The target was a CUB domain of human seizure protein 6 homolog. Its binding site combined exposed β-strands, the start of the chain and a loop rich in glycine and proline.

Target sequence: CGGVIRNATTGRIVSPGFPGNYSNNLTCHWLLEAPEGQRLHLHFEKVSLAEDDDRLIIRNGDNVEAPPVYDSYEVEYLPIEGLLSSGKHFFVELSTDSSGAAAGMALRYEAF

Starting nanobody (VHH) sequence: EVQLVESGGGLVQAGGSLRLSCVASGISIEYLQLAWYRQPPGNERDWVATIDDVGTYYADSVKGRFTVSRDNAKNTLYLQMNSLEPEDTATYYCWDANNDIWGQGTLVTVSS

Predicted structure:
Amino acid sequence: CGGVIRNATTGRIVSPGFPGNYSNNLTCHWLLEAPEGQRLHLHFEKVSLAEDDDRLIIRNGDNVEAPPVYDSYEVEYLPIEGLLSSGKHFFVELSTDSSGAAAGMALRYEAF
Amino acid sequence: EVQLVESGGGLVQAGGSLRLSCVASGISIEYLQLAWYRQPPGNERDWVATIDDVGTYYADSVKGRFTVSRDNAKNTLYLQMNSLEPEDTATYYCWDANNDIWGQGTLVTVSS
Repeated sequence: CGGVIRNATTGRIVSPGFPGNYSNNLTCHWLLEAPEGQRLHLHFEKVSLAEDDDRLIIRNGDNVEAPPVYDSYEVEYLPIEGLLSSGKHFFVELSTDSSGAAAGMALRYEAF
Repeated sequence: EVQLVESGGGLVQAGGSLRLSCVASGISIEYLQLAWYRQPPGNERDWVATIDDVGTYYADSVKGRFTVSRDNAKNTLYLQMNSLEPEDTATYYCWDANNDIWGQGTLVTVSS
């Protein structure tokens, strides 16, 4: 699951099955790319993950090596004001294992 | 104005097949995260299937029987439903997850 969203002016990304329970054994990657000269503001509309091995990571950059700005394993609370990218990209990763399910996630993005 | 319009619902005998269509207008479906949901009579809306840039994803109850696909040239999302069971009786909705837009629904009735 996932995809590349170019000219990401406004919209959202969701886990498969949202707002119902997500499927097990998902590996999702989204690359969000703002229009030229802009940055992204990413809002947490909903994040409900099973507590075991399910993980949401948001990286400030365009690939899996970019530094994370949010990691569901390390941050108990969602940032109420959302996240701002330093450049034009966010890289979003969602992984789910073979057990446990919840509503998943919905993230809203806007360029500024 | 963005609209999604479902069609293809009707009465079908158990074991039969039916293909639903969801025609989009005002937006291209290419690269969107699109889904089918269904609402059985007197029940909540349940996820059926999702298609995105990476692949297709299905609820366990329909896996192996239903196939989601899209035709970008016709701007149309499809749901091929095979081996229908009375429990598949519901109003089926298409959903554009990225823009949070629903169709009006099409009723499928599976008789025993």

All structures and outcomes came from computational prediction, and none was measured in an assay. Residues were numbered sequentially along each chain, without an antibody numbering scheme. Each design was made from, and compared with, the best one so far, called the template.

In the starting complex, the binder's CDR2 residues D52, D53, V54 and Y57 covered target C1 to G3, P16 and L26. Its CDR3 residues W95, N98 and D100 gathered around target R12, while Q33 in CDR1 held target V14. Framework residues Y37 and W47 met the target loop from P16 to F18.

## Design 1: D52E

Introducing D52E was predicted to lower binding sharply. In the template, D52 lay against target C1 and hydrogen-bonded to the backbone of G2, whereas the mutant could not be placed reliably. Glutamate keeps the charge but adds a methylene, so the extra reach may have spoiled a short-range hydrogen bond.

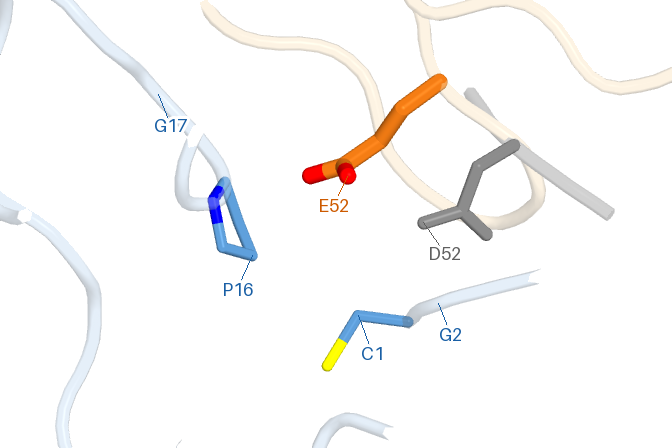
D52E beside target C1, G2, P16 and G17, with the old side chain in gray, the new one in orange and target residues in blue. Only one of the repeated predictions is pictured each time, with dashes for its possible hydrogen bonds; the text counts only contacts that most of the models share.

## Design 2: A97D

Following A97D, the binder was expected to bind far less tightly. A97 in CDR3 had only grazed target R12 and V14, and the mutant gave no dependable complex. Burying a carboxylate beside the nonpolar V14 may have cost more than any attraction to R12 could repay.

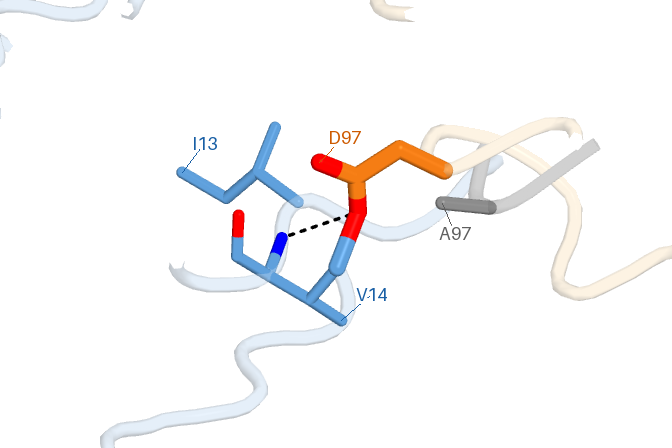
A97D with target I13 and V14.

## Design 3: T50K

Variant T50K showed a large loss in predicted affinity. T50 in CDR2 had made glancing contact with target P16 and G17. The mutant's position was uncertain, but a long, charged lysine plausibly fitted poorly against a stretch of loop with no acidic partner.

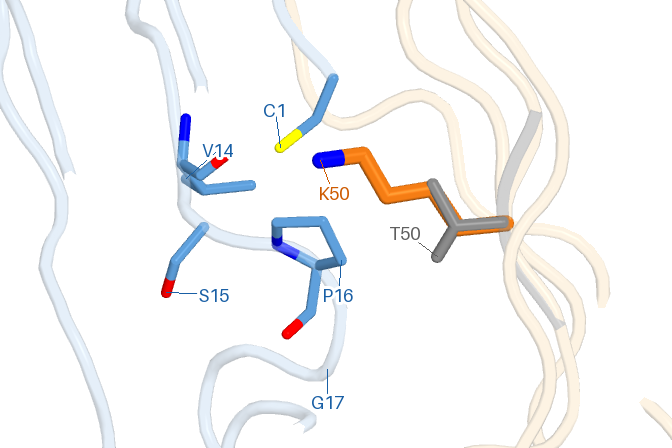
T50K overlaid on the template pose, with target C1 and V14 to G17.

## Design 4: D52S/D53L

Introducing D52S/D53L greatly lowered predicted binding. The mutations removed the carboxylate that bonded to the backbone of target G2 and put a hydrophobic leucine where binder D53 had rested on target G3. No trustworthy arrangement emerged, and the effects of the two mutations could not be separated.

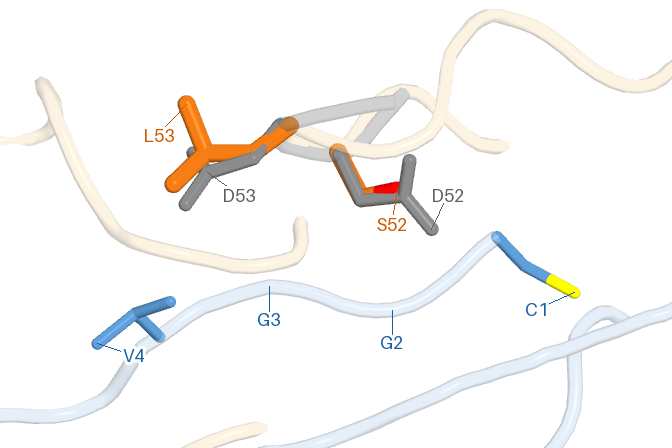
D52S/D53L overlaid on the template pose, with target C1 to V4.

## Design 5: D52M

Following D52M, the binder was modelled as binding much less tightly. Methionine is longer than aspartate and largely nonpolar, making it a poor substitute in the hydrogen bond to target G2. Its own contacts remained unresolved, but the result suggested that binder position 52 needed a short, polar side chain.

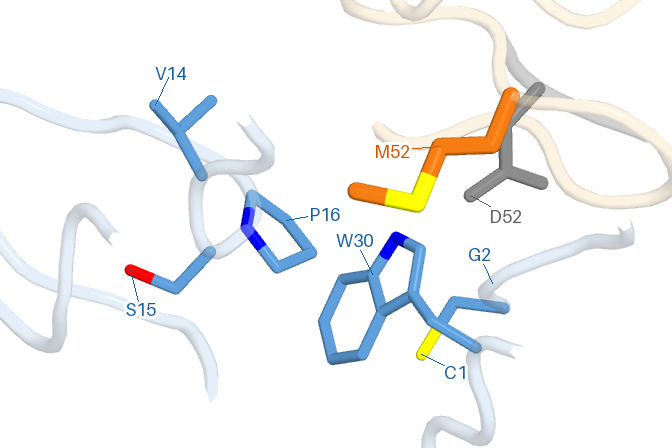
D52M with target C1, G2, V14 to P16 and W30.

## Design 6: V54P/Y57L

Variant V54P/Y57L gave a large loss in computed affinity. Binder V54 had covered target C1 and G2, while Y57 lay across C1, P16 and L26 and hydrogen-bonded to the C1 backbone. Proline restricts the backbone, and leucine lacks tyrosine's ring and hydroxyl. Either could have unsettled CDR2, and there was no reliable complex to distinguish them.

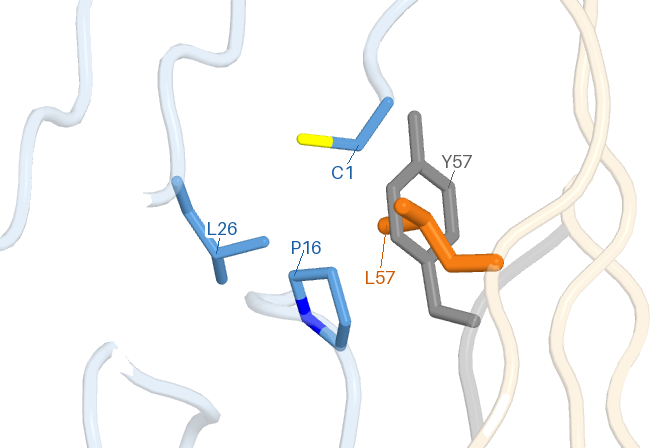
Y57L with target C1, P16 and L26.

## Design 7: D53P/Y57G

Introducing D53P/Y57G was predicted to weaken binding severely. Glycine removed the whole side chain that had spanned target C1, P16 and L26, and proline replaced the binder residue next to target G3. The binding mode became uncertain, with lost packing and an altered loop shape both plausible causes.

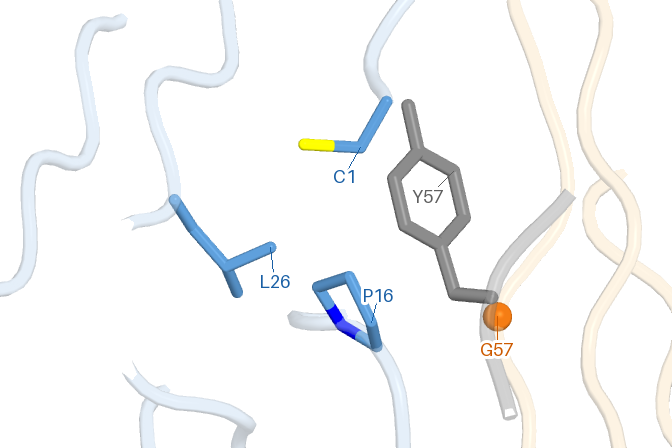
Y57G with target C1, P16 and L26.

## Design 8: V54I/Y57S

Following V54I/Y57S, the binder was expected to bind less tightly. Isoleucine added bulk where valine had met target C1 and G2, and serine kept a hydroxyl without tyrosine's reach or surface. The new contacts could not be established. Every design replacing Y57 so far had fared worse, which pointed to a role for the ring, although each carried a second mutation.

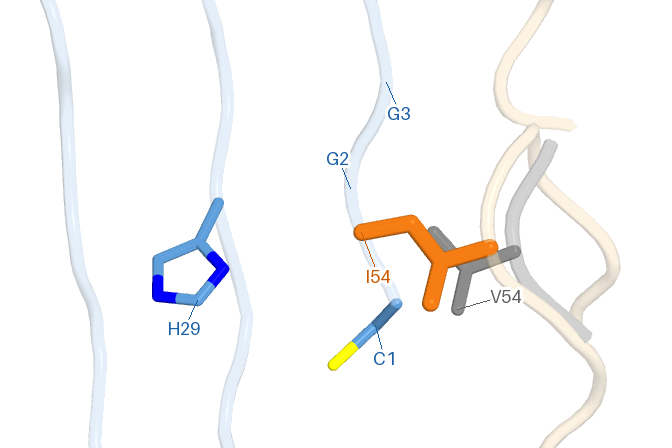
V54I with target C1 to G3 and H29.

## Design 9: T50R

Variant T50R showed a steep drop in predicted affinity. Arginine, like lysine, put a long cationic side chain where threonine had just brushed target P16 and G17, and the complex was again poorly defined. Together, the two results suggested little tolerance for length, positive charge or both.

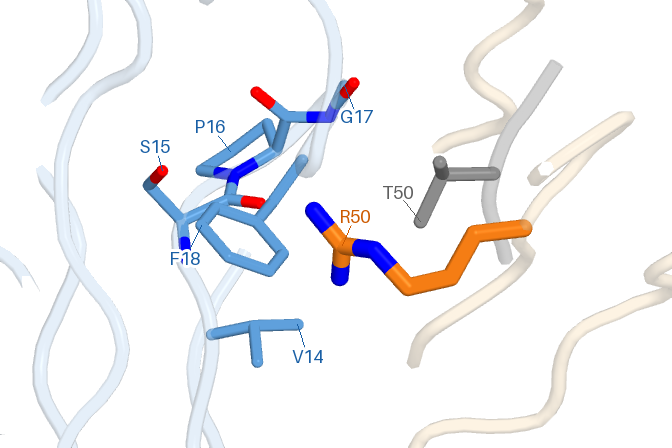
T50R with target V14 to F18.

## Design 10: D53S

Introducing D53S left predicted binding essentially intact. Binder D53 had rested against target G3, whereas serine only skimmed G2 and G3. Neither that packing nor the negative charge appeared to matter much in this pose. With no clear gain, the mutation was not kept.

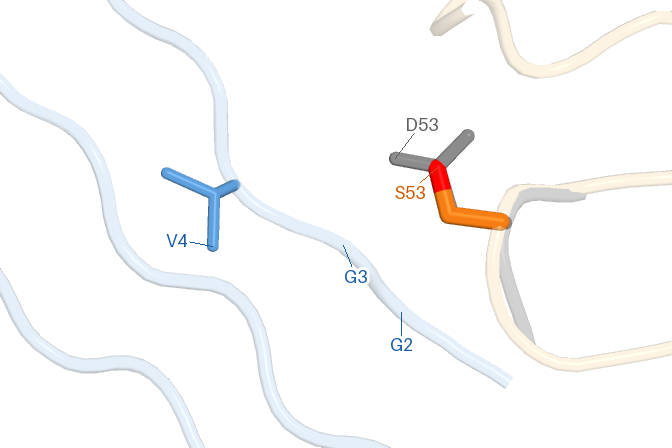
D53S with target G2, G3 and V4.

## Design 11: V54H

Following V54H, the binder was predicted to hold the target less tightly. Valine had offered a compact nonpolar surface to target C1 and G2. The larger, more polar histidine may have matched that surface less well, though the model was too uncertain to show its contacts.

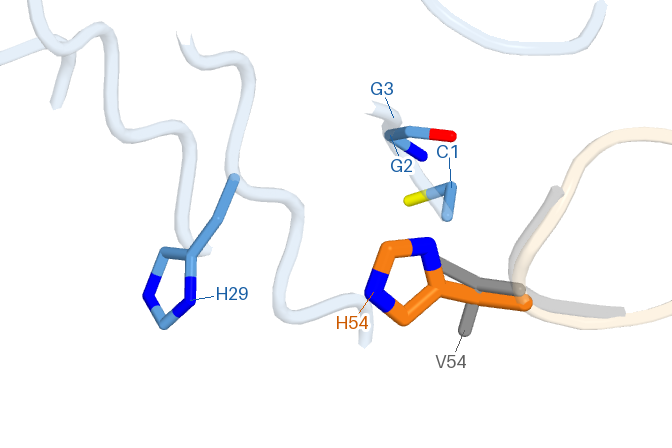
V54H with target C1 to G3 and H29.

## Design 12: D52K/Y57D

Variant D52K/Y57D produced a large loss in computed affinity. It reversed the binder's charge beside target C1 and G2 and put a carboxylate where tyrosine had covered the nonpolar P16 and L26. Either change could have been responsible, and no clear binding mode was found. The starting design remained the template.

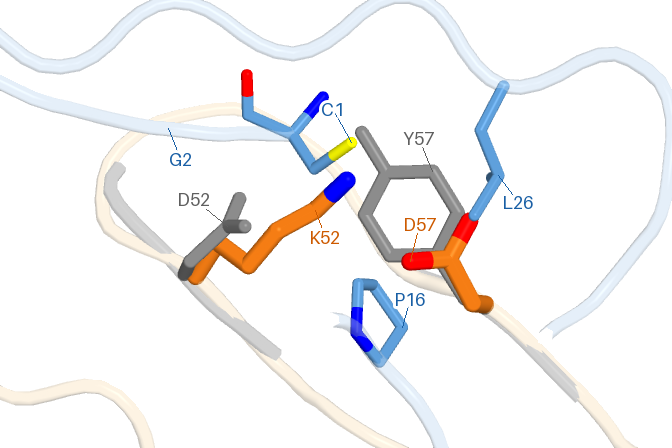
D52K/Y57D overlaid on the template pose, with target C1, G2, P16 and L26.

## Design 13: W95E

Introducing W95E raised predicted binding greatly. W95 in CDR3 had lain against target R12 and V14, whereas glutamate formed a salt bridge with R12. Pairing the arginine's charge apparently suited the site better than covering it with a bulky ring.

The binder also shifted on the target, which may have contributed. Its Q33 gained a hydrogen bond to the backbone of target S15, its W47 moved from target P16 and G17 to P19 and G20, and its Y37 lost the hydrogen bond to target F18. W95E was carried forward in the new template.

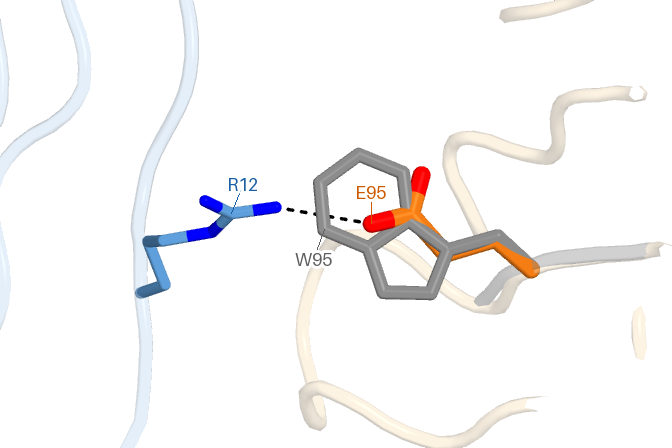
W95E with target R12, the earlier binder overlaid on the variant's pose.

## Design 14: A97D/N98Y

Following A97D/N98Y, the binder was expected to bind far less tightly. In the template, A97 and N98 both hydrogen-bonded to target R12, with N98 pairing backbone to backbone. The mutant could not be positioned with any certainty. A97D had already been harmful alone in the starting design, so the loss could not be assigned to N98Y.

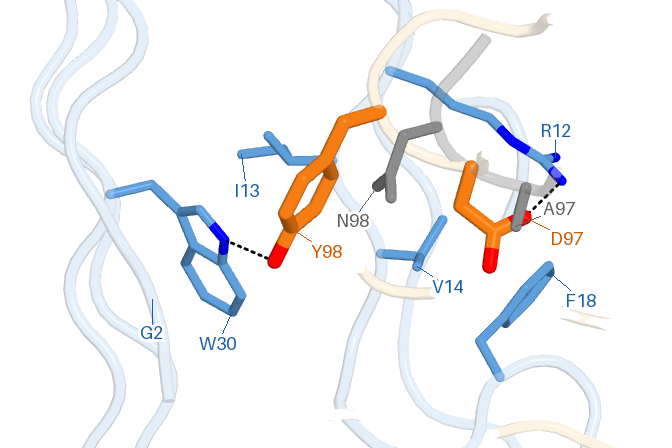
A97D/N98Y with target G2, R12 to V14, F18 and W30.

## Design 15: V54S/N98D

Variant V54S/N98D showed a large loss in modelled affinity. In the shifted pose, binder V54 sat against target P16 and L26, but serine scarcely reached P16, and binder D52 also lost its packing there. D98 kept the backbone pairing with target R12 but lacked asparagine's additional hydrogen bond to that backbone, perhaps because a carboxylate cannot donate one. Reduced hydrophobic contact and weaker hydrogen bonding could both have contributed.

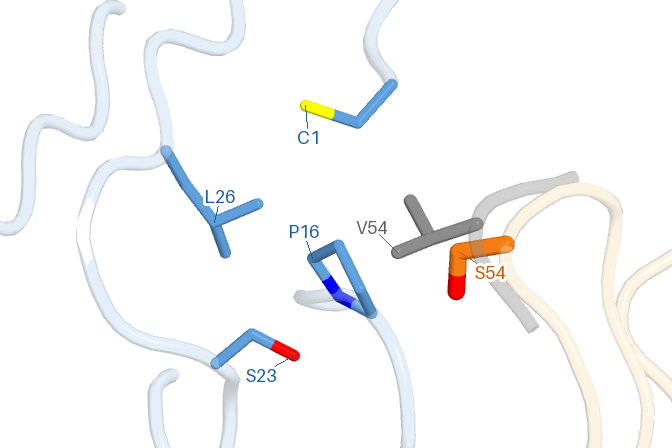
V54S with target C1, P16, S23 and L26.

## Design 16: A97Y

Introducing A97Y raised predicted binding. Alanine had supplied only a backbone hydrogen bond to target R12. Tyrosine paired backbone to backbone with R12, lay against R12, V14 and F18, and hydrogen-bonded to the F18 backbone. A neutral ring with a polar tip seemed to suit this partly hydrophobic patch, where aspartate had not.

Elsewhere, binder D53 gained a hydrogen bond to the target G2 backbone, and binder N98 reached target I5 and Y109. The binder lost the hydrogen bonds from Q33 to target S15 and from Y57 to target S23, along with the contact of Y37 with target P19. A97Y joined W95E in the template.

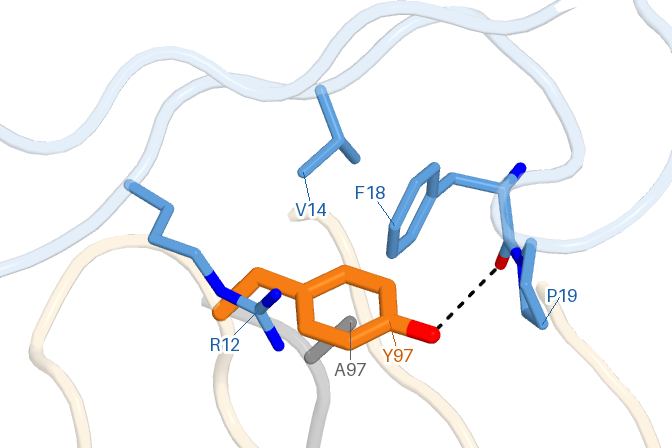
A97Y with target R12, V14, F18 and P19.

## Design 17: Y31N/D100L

Following Y31N/D100L, the binder was predicted to bind more tightly. Binder D100 had touched target T10 and formed a salt bridge with R108, whereas leucine settled against G11 and R12. Binder Y57 regained its hydrogen bond to target S23, and backbone pairing with target R12 passed from Y97 to N98. Y97 also lost its packing against R12, and binder D53 its bond to target G2.

Nonpolar contact along the strand may have outweighed the lost salt bridge. Position 31 in CDR1 made no lasting target contact before or after, but an indirect effect could not be excluded. Both mutations were carried forward.

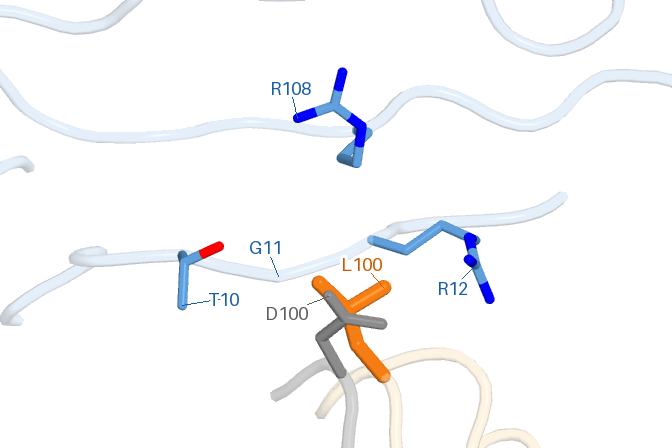
D100L with target T10, G11, R12 and R108.

## Design 18: D52E

Variant D52E, made on the updated template, showed a loss in predicted affinity. Binder D52 now lay against target P16 and hydrogen-bonded to the G17 backbone. Glutamate kept the P16 contact but lost the hydrogen bond, again suggesting that side-chain length mattered even with the charge preserved. The mutation was not kept.

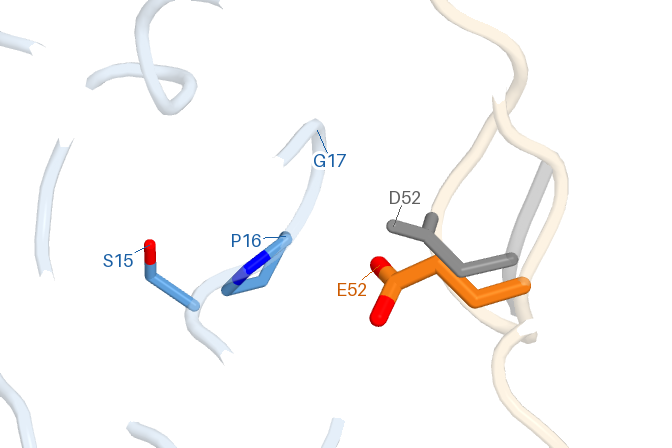
D52E with target S15, P16 and G17.

## Final design and target preferences

The best design was design 17, which carried Y31N/W95E/A97Y/D100L relative to the start. It was predicted to bind far better than the starting nanobody, and its interface was modelled with confidence.

Final sequence: EVQLVESGGGLVQAGGSLRLSCVASGISIENLQLAWYRQPPGNERDWVATIDDVGTYYADSVKGRFTVSRDNAKNTLYLQMNSLEPEDTATYYCEDYNNLIWGQGTLVTVSS

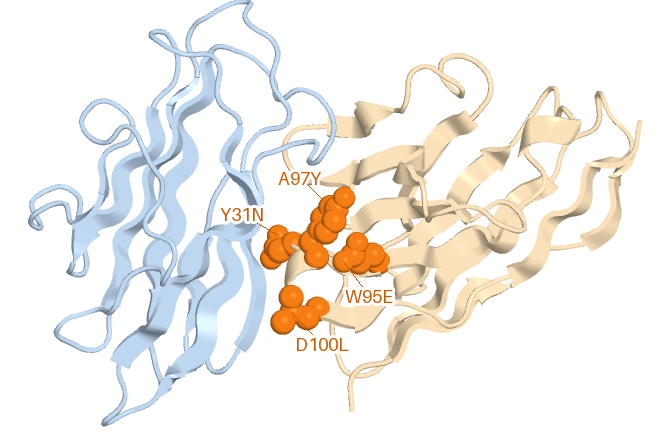
The final complex, with the target in pale blue, the binder in pale orange and the side chains that differ from the start as orange spheres.

The predictions favored a CDR3 organized around target R12. This meant glutamate at binder position 95 for the salt bridge, tyrosine at 97 to cover target V14 and F18, and asparagine at 98 to hydrogen-bond to the strand backbone. Leucine at 100 fitted against target G11 and R12, although it was tested only together with Y31N. Binder Q33 and W47, never varied, supported the interface at target V14 and at P19 and G20, respectively.

In CDR2, the predictions favored the original residues: short polar side chains at 50 and 52 to bond to the target loop's backbone, compact valine at 54 against target C1, P16 and L26, and probably tyrosine at 57. Position 53 tolerated serine in the starting pose. They disfavored long cationic residues at 50, longer side chains at 52, histidine at 54 and aspartate at 97, as well as every paired change that removed Y57. Added charge was predicted to help only at position 95, where it paired directly with target R12.